# Fitting a helical minibinder to a tail assembly chaperone

This site on the tail assembly chaperone from Herbiconiux poses a problem of shape and polarity. Its helices expose aromatic and aliphatic side chains alongside glycines, which leave backbone uncovered, and charged residues line the edges. A binder must cover the oily surface without stranding polar groups away from water.

All structures and outcomes described here are computed predictions, and none is a laboratory measurement.

The target sequence, possibly one domain of the protein: MTSPIDDFDAILDAAESAERAPVELEVALGDQVVTFEFIPMDGLEYSDLVATHPPRPTAQTDAGVGFNSHAAVRDLPVKYIRRVVDGERREITQEQWDRAFSRFLGRDVELAATCLWGVNFYTPNARVQQLKKA

The starting minibinder, 90 residues long: QEEEHEEDEDEDDREELYEILEQALSGAITALEDLIRSLEEEEEEGEKNGGSHGKSREKLLEFFRDMLDFQKETFEDQLEEILKALEEQQ

Backbone model:
Amino acid sequence: MTSPIDDFDAILDAAESAERAPVELEVALGDQVVTFEFIPMDGLEYSDLVATHPPRPTAQTDAGVGFNSHAAVRDLPVKYIRRVVDGERREITQEQWDRAFSRFLGRDVELAATCLWGVNFYTPNARVQQLKKA
Amino acid sequence: QEEEHEEDEDEDDREELYEILEQALSGAITALEDLIRSLEEEEEEGEKNGGSHGKSREKLLEFFRDMLDFQKETFEDQLEEILKALEEQQ
């Protein structure tokens, strides 16, 4: 029996065991619909990803989110992407992600970049607000 | 008609910076709105054709709508904080 308020080690243990909430995106690859799952990144890895993809000066979307999210999602480490097949998660390789991404149309890139930002920036902020309301 | 007011030039730079930041934030909101609308139009076409494997699409759409609401709710607060920070640099 633990009190999350009184025991910081118990709070940390619970956090370490919690699953990070992903987001799923369907992409048409050839004549198949493929479902990708984007997983929230470790914060330092996300920070490094953002830092290595500075915003393009003429891209309105980049100015708004603060980085080149289109290039960032292309370079996403594959431990943060899975395929979903009949409800099962399957790992992919970096080569497979590169090949899949090379077939993404402009809309697919926009959706994927938005998923990256959402799961790494929006979701943590929303979670804090949700917990405060409880 | 040149006036030499160094303080006025600093205030003009602050207003330009504020407007640039406001436009960037509005642009992000507009981009997300357009993307959501585009997904909604695709869902309508899928329903007419009897297609439908929309569970992931529906969850994604709900996620993006929640993101949009979050951005709109914090938009004014973000601008107020930026303006406040710019005033403190003076």

The binder meets the target with two helices. Each variant is made from, and compared with, the template, meaning the best design so far. Mutated positions always belong to the binder.

## Helix 2 and its neighbours on helix 1

The first variant changes L to M at position 60 and D to Y at position 66. L60 grazes target V23, E24, L25 and C115, while D66 rests against target Y122. Predicted affinity decreases sharply, and no reliable bound arrangement emerges, so there are no new contacts to show which mutation is responsible.

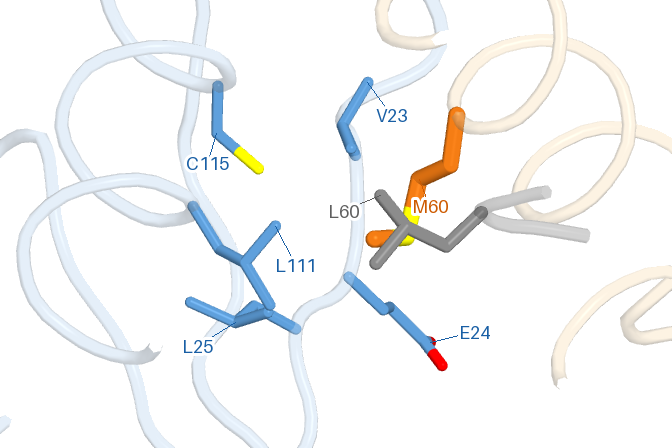
L to M at position 60 near target V23, E24, L25 and C115, with the old side chain gray, the new one orange and target residues blue. These views use one predicted model apiece and draw its polar contacts as dashes; a bond that most other predictions lack is treated as absent in the text.

Next come S to L at position 38, L to V at 39, F to N at 63 and F to Y at 70. On the target, S38 hydrogen-bonds to R107, L39 touches L111, F63 covers V23, G118 and Y122, and F70 meets Y122 and N125. The variant ranks far lower and cannot be placed with confidence. Trading the ring at 63 for a small amide plausibly costs nonpolar contact, though the other mutations may contribute.

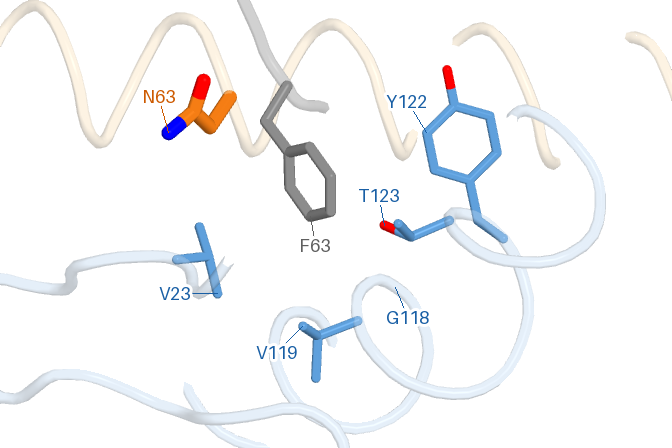
F to N at position 63, overlaid on the template's pose, with target V23, G118 and Y122.

Another variant combines L to Y at position 25, G to V at 27, L to Y at 60 and F to M at 70. Binder L25 and G27 skim target G64 and Q60 respectively, L60 lies near target V23, and F70 leans on target Y122 and N125. This set is predicted to weaken binding greatly. Without a dependable complex, crowding by the enlarged side chains is only a guess.

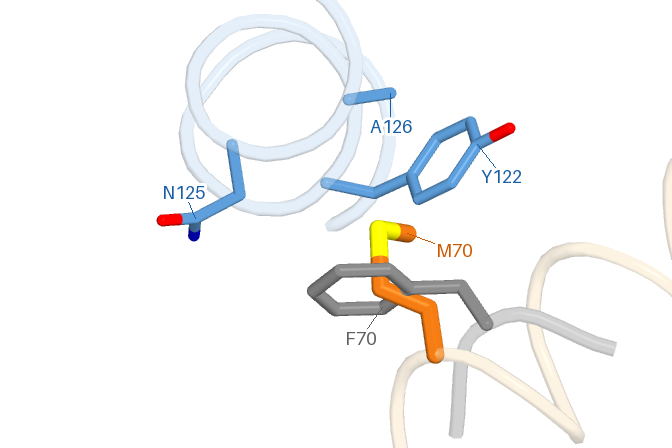
F to M at position 70, overlaid on the template's pose, with target Y122, N125 and A126.

A to F at position 28 is paired with F to Y at position 63. A28 touches target G64, and F63 lies over target V23, G118 and Y122. Predicted affinity increases, and this variant becomes the template.

F28 reaches target T61, G64, V65 and W117, probably using the room that a glycine leaves. Y63 keeps the old ring contacts and adds hydrogen bonds to target T123 and the backbone of G118 and V119, so its hydroxyl appears to find partners that offset the loss of water. Binder F70 also gains target Q129, while M67 loses target G118. Neither mutation can be credited alone.

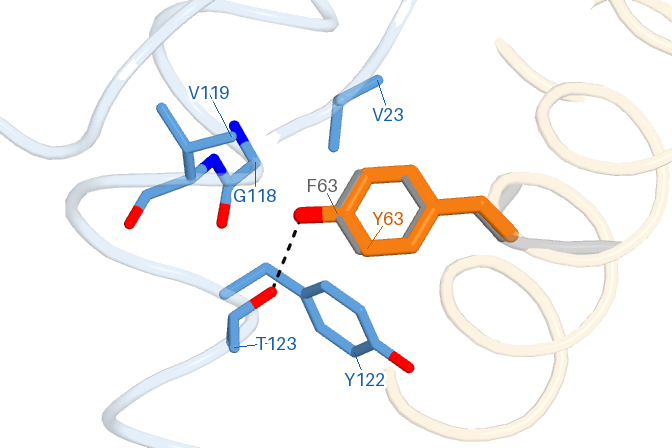
F to Y at position 63, with target V23, G118, V119, Y122 and T123.

## The core around target L111, W117 and Y122

The new template receives F to M at position 28 and F to V at position 64. F28 spans the target patch around G64 and W117, and F64 sits against target L111, T114 and C115. The result ranks far lower, with no trustworthy placement. Removing both rings probably leaves the core underfilled.

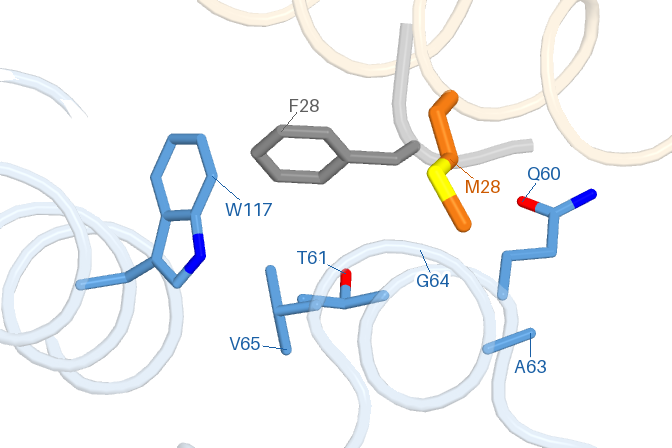
F to M at position 28, overlaid on the template's pose, with target T61, G64, V65 and W117.

F to W at position 28 comes with L to F at position 60, replacing the ring over target G64 and the leucine that brushes target V23 and C115. Predicted affinity decreases steeply, and the binding geometry is uncertain. Either larger side chain may exceed the available space.

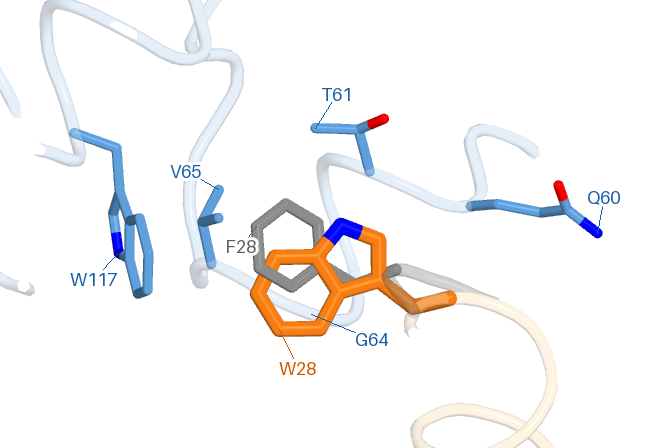
F to W at position 28, overlaid on the template's pose, with target T61, G64, V65 and W117.

The next pair is L to R at position 39 and D to E at position 66. L39 contacts target L111, and D66 now makes a backbone hydrogen bond with target Y122. The variant ranks far lower and yields no convincing complex. A charge beside the oily L111 seems the likelier cause, although the longer acid at 66 is not cleared.

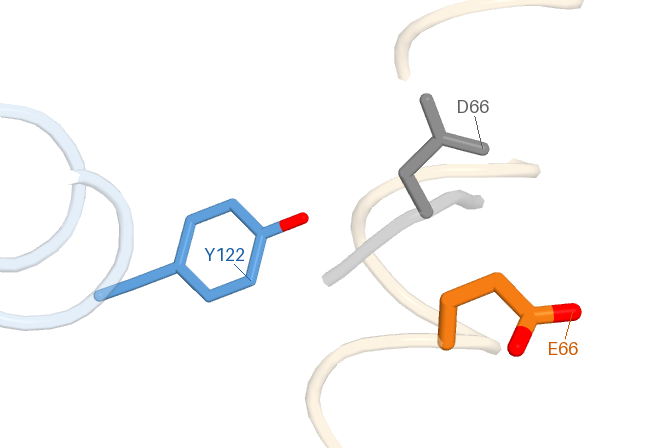
D to E at position 66, overlaid on the template's pose, with target Y122.

A to K at position 31 accompanies F to W at position 70. A31 scarcely reaches target T61, while F70 contacts target Y122, N125, A126 and Q129. The pair is predicted to strengthen binding, and both mutations enter the template.

K31 lies against target Q60. W70 keeps the phenylalanine's partners, adds target W117 and F121, and hydrogen-bonds to Q129, while binder Q71 loses its contact with W117. An indole offers a broad face and a hydrogen-bond donor, which plausibly suits this mix of aromatic and amide side chains, though K31 may share the credit.

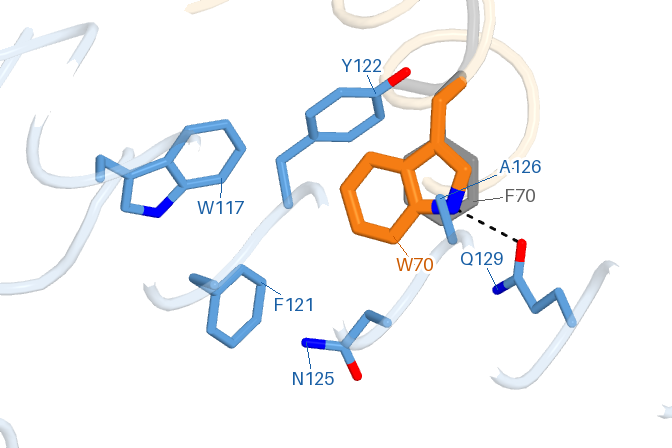
F to W at position 70, with target W117, F121, Y122, N125, A126 and Q129.

L to I at position 35 is tested with M to F at position 67. Here L35 touches target E110 and L111, and M67 touches target T114, W117 and Y122. The variant ranks lower.

I35 only grazes target L111 and T114, and F67 sits against target W117, G118 and Y122. Binder S38, R57 and W70 lose, respectively, packing with target R107, a salt bridge to E26 and packing with Q129. Such scattered losses suggest that the new shapes shift how the whole binder sits.

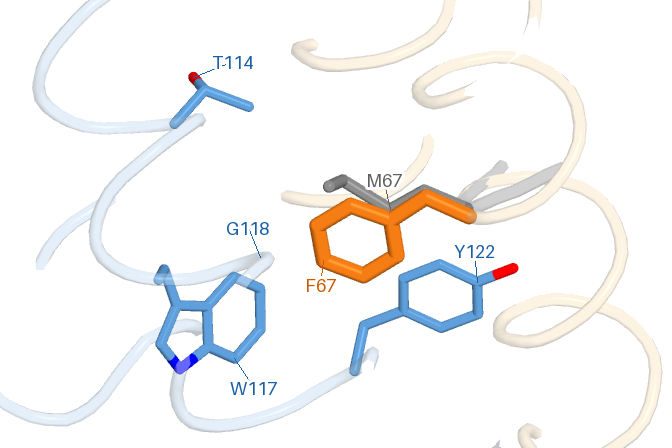
M to F at position 67, with target T114, W117, G118 and Y122.

## The rim and the core beside it

One variant changes A to E at position 24 and L to Q at position 32. A24 rests on target A63, and L32 lightly touches target T114. Predicted affinity decreases greatly, leaving no well-defined complex. Both mutations put polar groups at nonpolar positions, where shedding water may be costly.

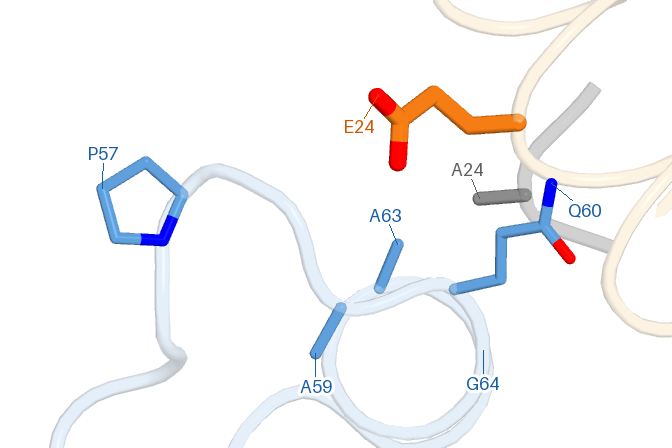
A to E at position 24, with target P57, A59, Q60, A63 and G64.

Another brings together G to A at position 27, E to R at 41, S to R at 56 and M to A at 67. G27 skims target Q60, and E41 has no lasting partner on the target. S56 hydrogen-bonds to target E24 and touches E26, while M67 meets target T114, W117 and Y122. This variant ranks higher, and all four mutations carry forward.

R56 forms a salt bridge with target E24 and lies along E26 and T35, a sensible match for an acidic strand. A27 contacts target Q60 and T61, A67 retains target W117 and Y122, and R41 makes no steady contact. Binder L25, K31 and L32 gain contacts with target G64, T61 and W117 respectively, while S38 loses its hydrogen bond to target R107. The smaller residue at 67 may let helix 1 settle closer, but the contributions cannot be separated.

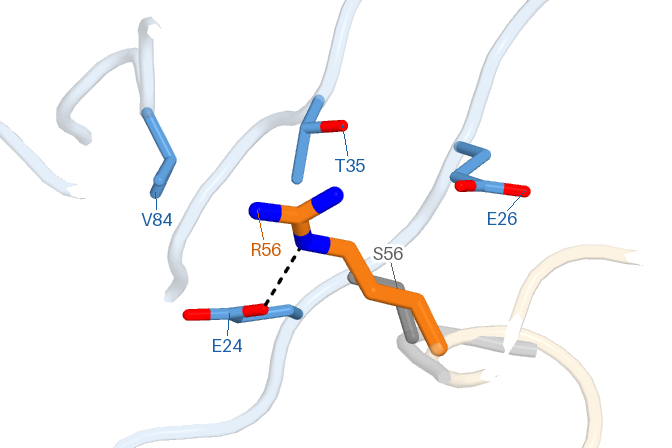
S to R at position 56, with target E24, E26, T35 and V84.

This template then takes L to I at position 25, L to D at 39, L to M at 60 and F to Y at 64. Binder L25 touches target G64, L39 touches target L111, L60 skirts the target strand around V23, and F64 covers target L111, T114 and C115. The combination is predicted to weaken binding severely, with no reliable placement. Carboxylate and hydroxyl groups near L111 may lack the partners that binder Y63 finds.

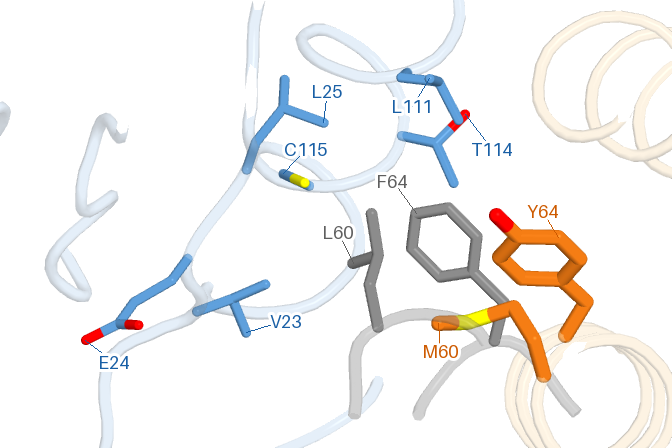
F to Y at position 64 and L to M at position 60, overlaid on the template's pose, with target V23, L111, T114 and C115.

L to K at position 35 joins A to F at position 67. L35 nestles against target E110, L111 and T114, and A67 against target W117 and Y122. The variant ranks far lower, and its bound position is unresolved. Lysine may be a poor substitute for leucine's packing despite the nearby E110, and a ring at 67 may hold the surfaces apart.

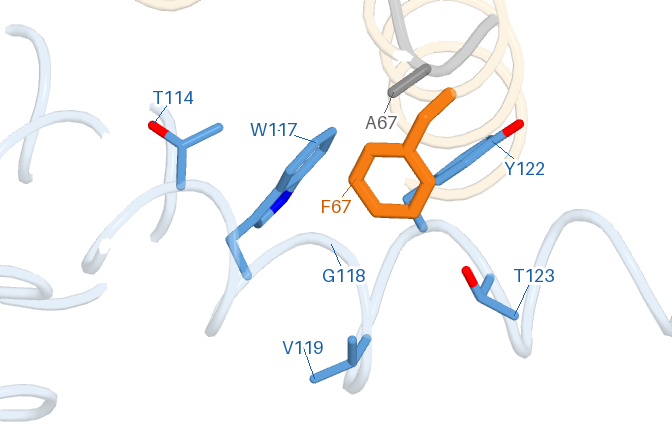
A to F at position 67, overlaid on the template's pose, with target T114, W117, G118 and Y122.

## Outer positions, charged edges and position 67

I to A at position 20 and D to S at position 34 alter residues with no persistent target contact. Predicted affinity is essentially unchanged, and the template stays. Neither replacement engages the target, which probably explains the tolerance, although binder A27 loses touch with target T61.

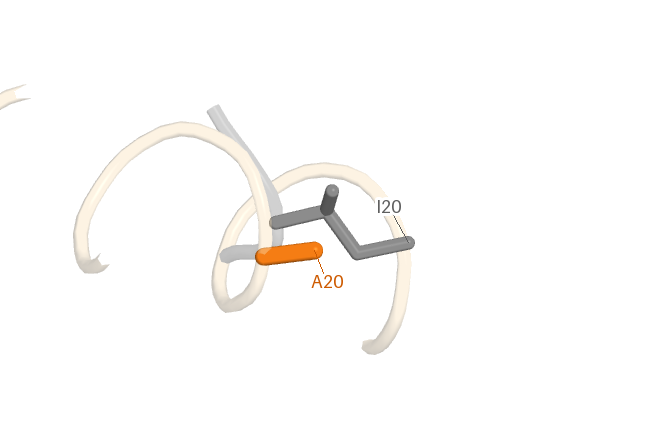
I to A at position 20, with no target residue close enough to draw.

R to T at position 57 and Q to I at position 78 replace residues that just brush target E26 and F121 respectively. The variant ranks about the same and is not adopted. T57 still grazes E26 and I78 has no steady partner, suggesting that these glancing contacts matter little.

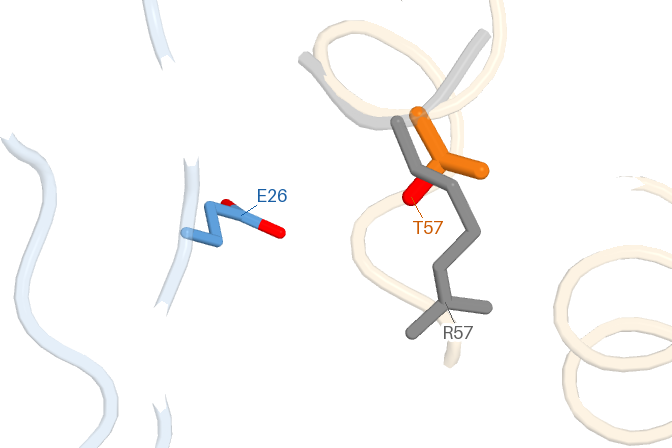
R to T at position 57, with target E26.

A further variant carries L to W at position 39, R to Y at 57, A to F at 67 and Q to M at 78. L39 contacts target L111 and A67 contacts target W117 and Y122, while R57 and Q78 skim target E26 and F121. Predicted affinity decreases sharply, and no credible complex forms. Given the tolerance just seen at 57 and 78, bulk at 39 or 67 is the stronger suspect.

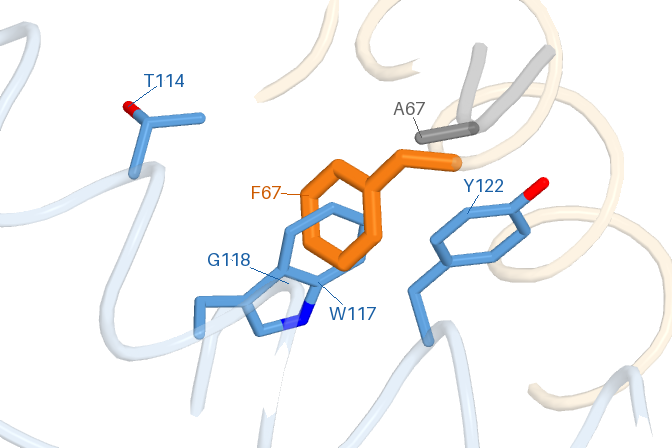
A to F at position 67, overlaid on the template's pose, beside target T114, W117, G118 and Y122.

A to V at position 27 is combined with E to F at position 42. A27 fits against target Q60 and T61, and E42 forms a salt bridge with target R107. The pair ranks far lower, without a dependable binding geometry. Phenylalanine cannot preserve the charge pairing, and branched valine may crowd its site, so either could be responsible.

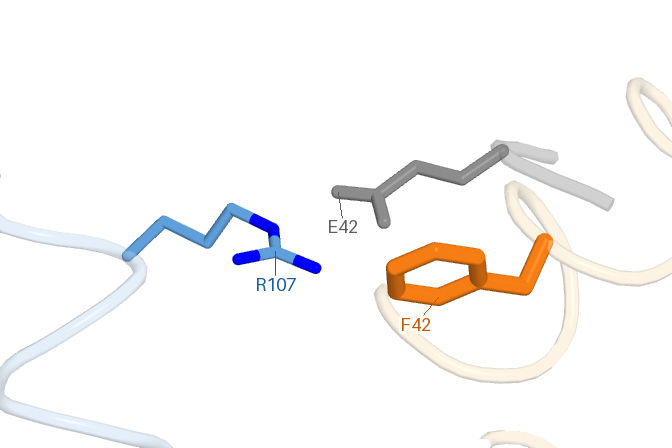
E to F at position 42, overlaid on the template's pose, with target R107.

R to N at position 57 comes with A to R at position 67. R57 lies at the fringe of target E26, and A67 faces target W117 and Y122. These mutations are predicted to weaken binding greatly, and the binder cannot be confidently placed. The likelier cause is a long, charged side chain in the nonpolar centre of the interface.

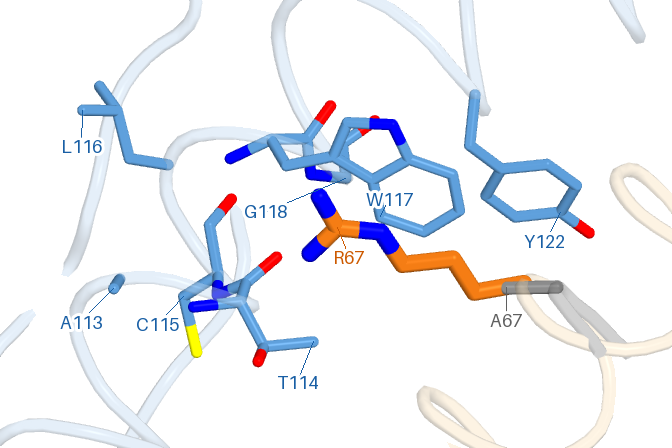
A to R at position 67, overlaid on the template's pose, with target T114, W117, G118 and Y122.

## The whole interface

The best design ranks far higher than the start, and its interface is predicted with confidence. It carries G to A at position 27, A to F at 28, A to K at 31, E to R at 41, S to R at 56, F to Y at 63, M to A at 67 and F to W at 70.

Its sequence: QEEEHEEDEDEDDREELYEILEQALSAFITKLEDLIRSLEREEEEGEKNGGSHGKRREKLLEYFRDALDWQKETFEDQLEEILKALEEQQ

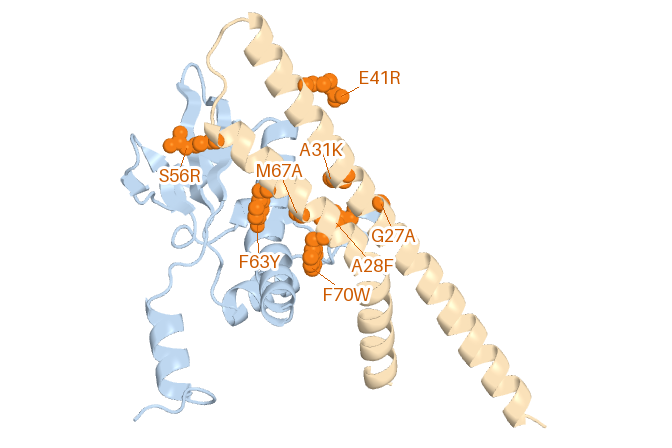
The final complex, with the target pale blue, the binder pale orange and side chains that differ from the start as orange spheres.

The predictions favor aromatic side chains matched to their surroundings. Binder F28 covers target G64, V65 and W117, and binder F64 covers target L111, T114 and C115. Where polar partners are available, rings that hydrogen-bond are favored: Y63 toward target T123 and nearby backbone, and W70 toward target Q129. Leucines at 35 and 39 cover target L111, and small alanines suit positions 24, 27 and 67.

At the rim, the favored design pairs opposite charges: binder E42 with target R107, R56 with target E24 and, in the final model, K31 with target E110.

The predictions argue against charge at 24, 35, 39 or 67, large rings at 39, 60 or 67, and loss of the rings at 28, 63, 64 or 70. Variants with tryptophan at 28, valine at 27, methionine at 60 or tyrosine at 64 also rank far lower. Because every variant combines mutations, each of these preferences remains an inference.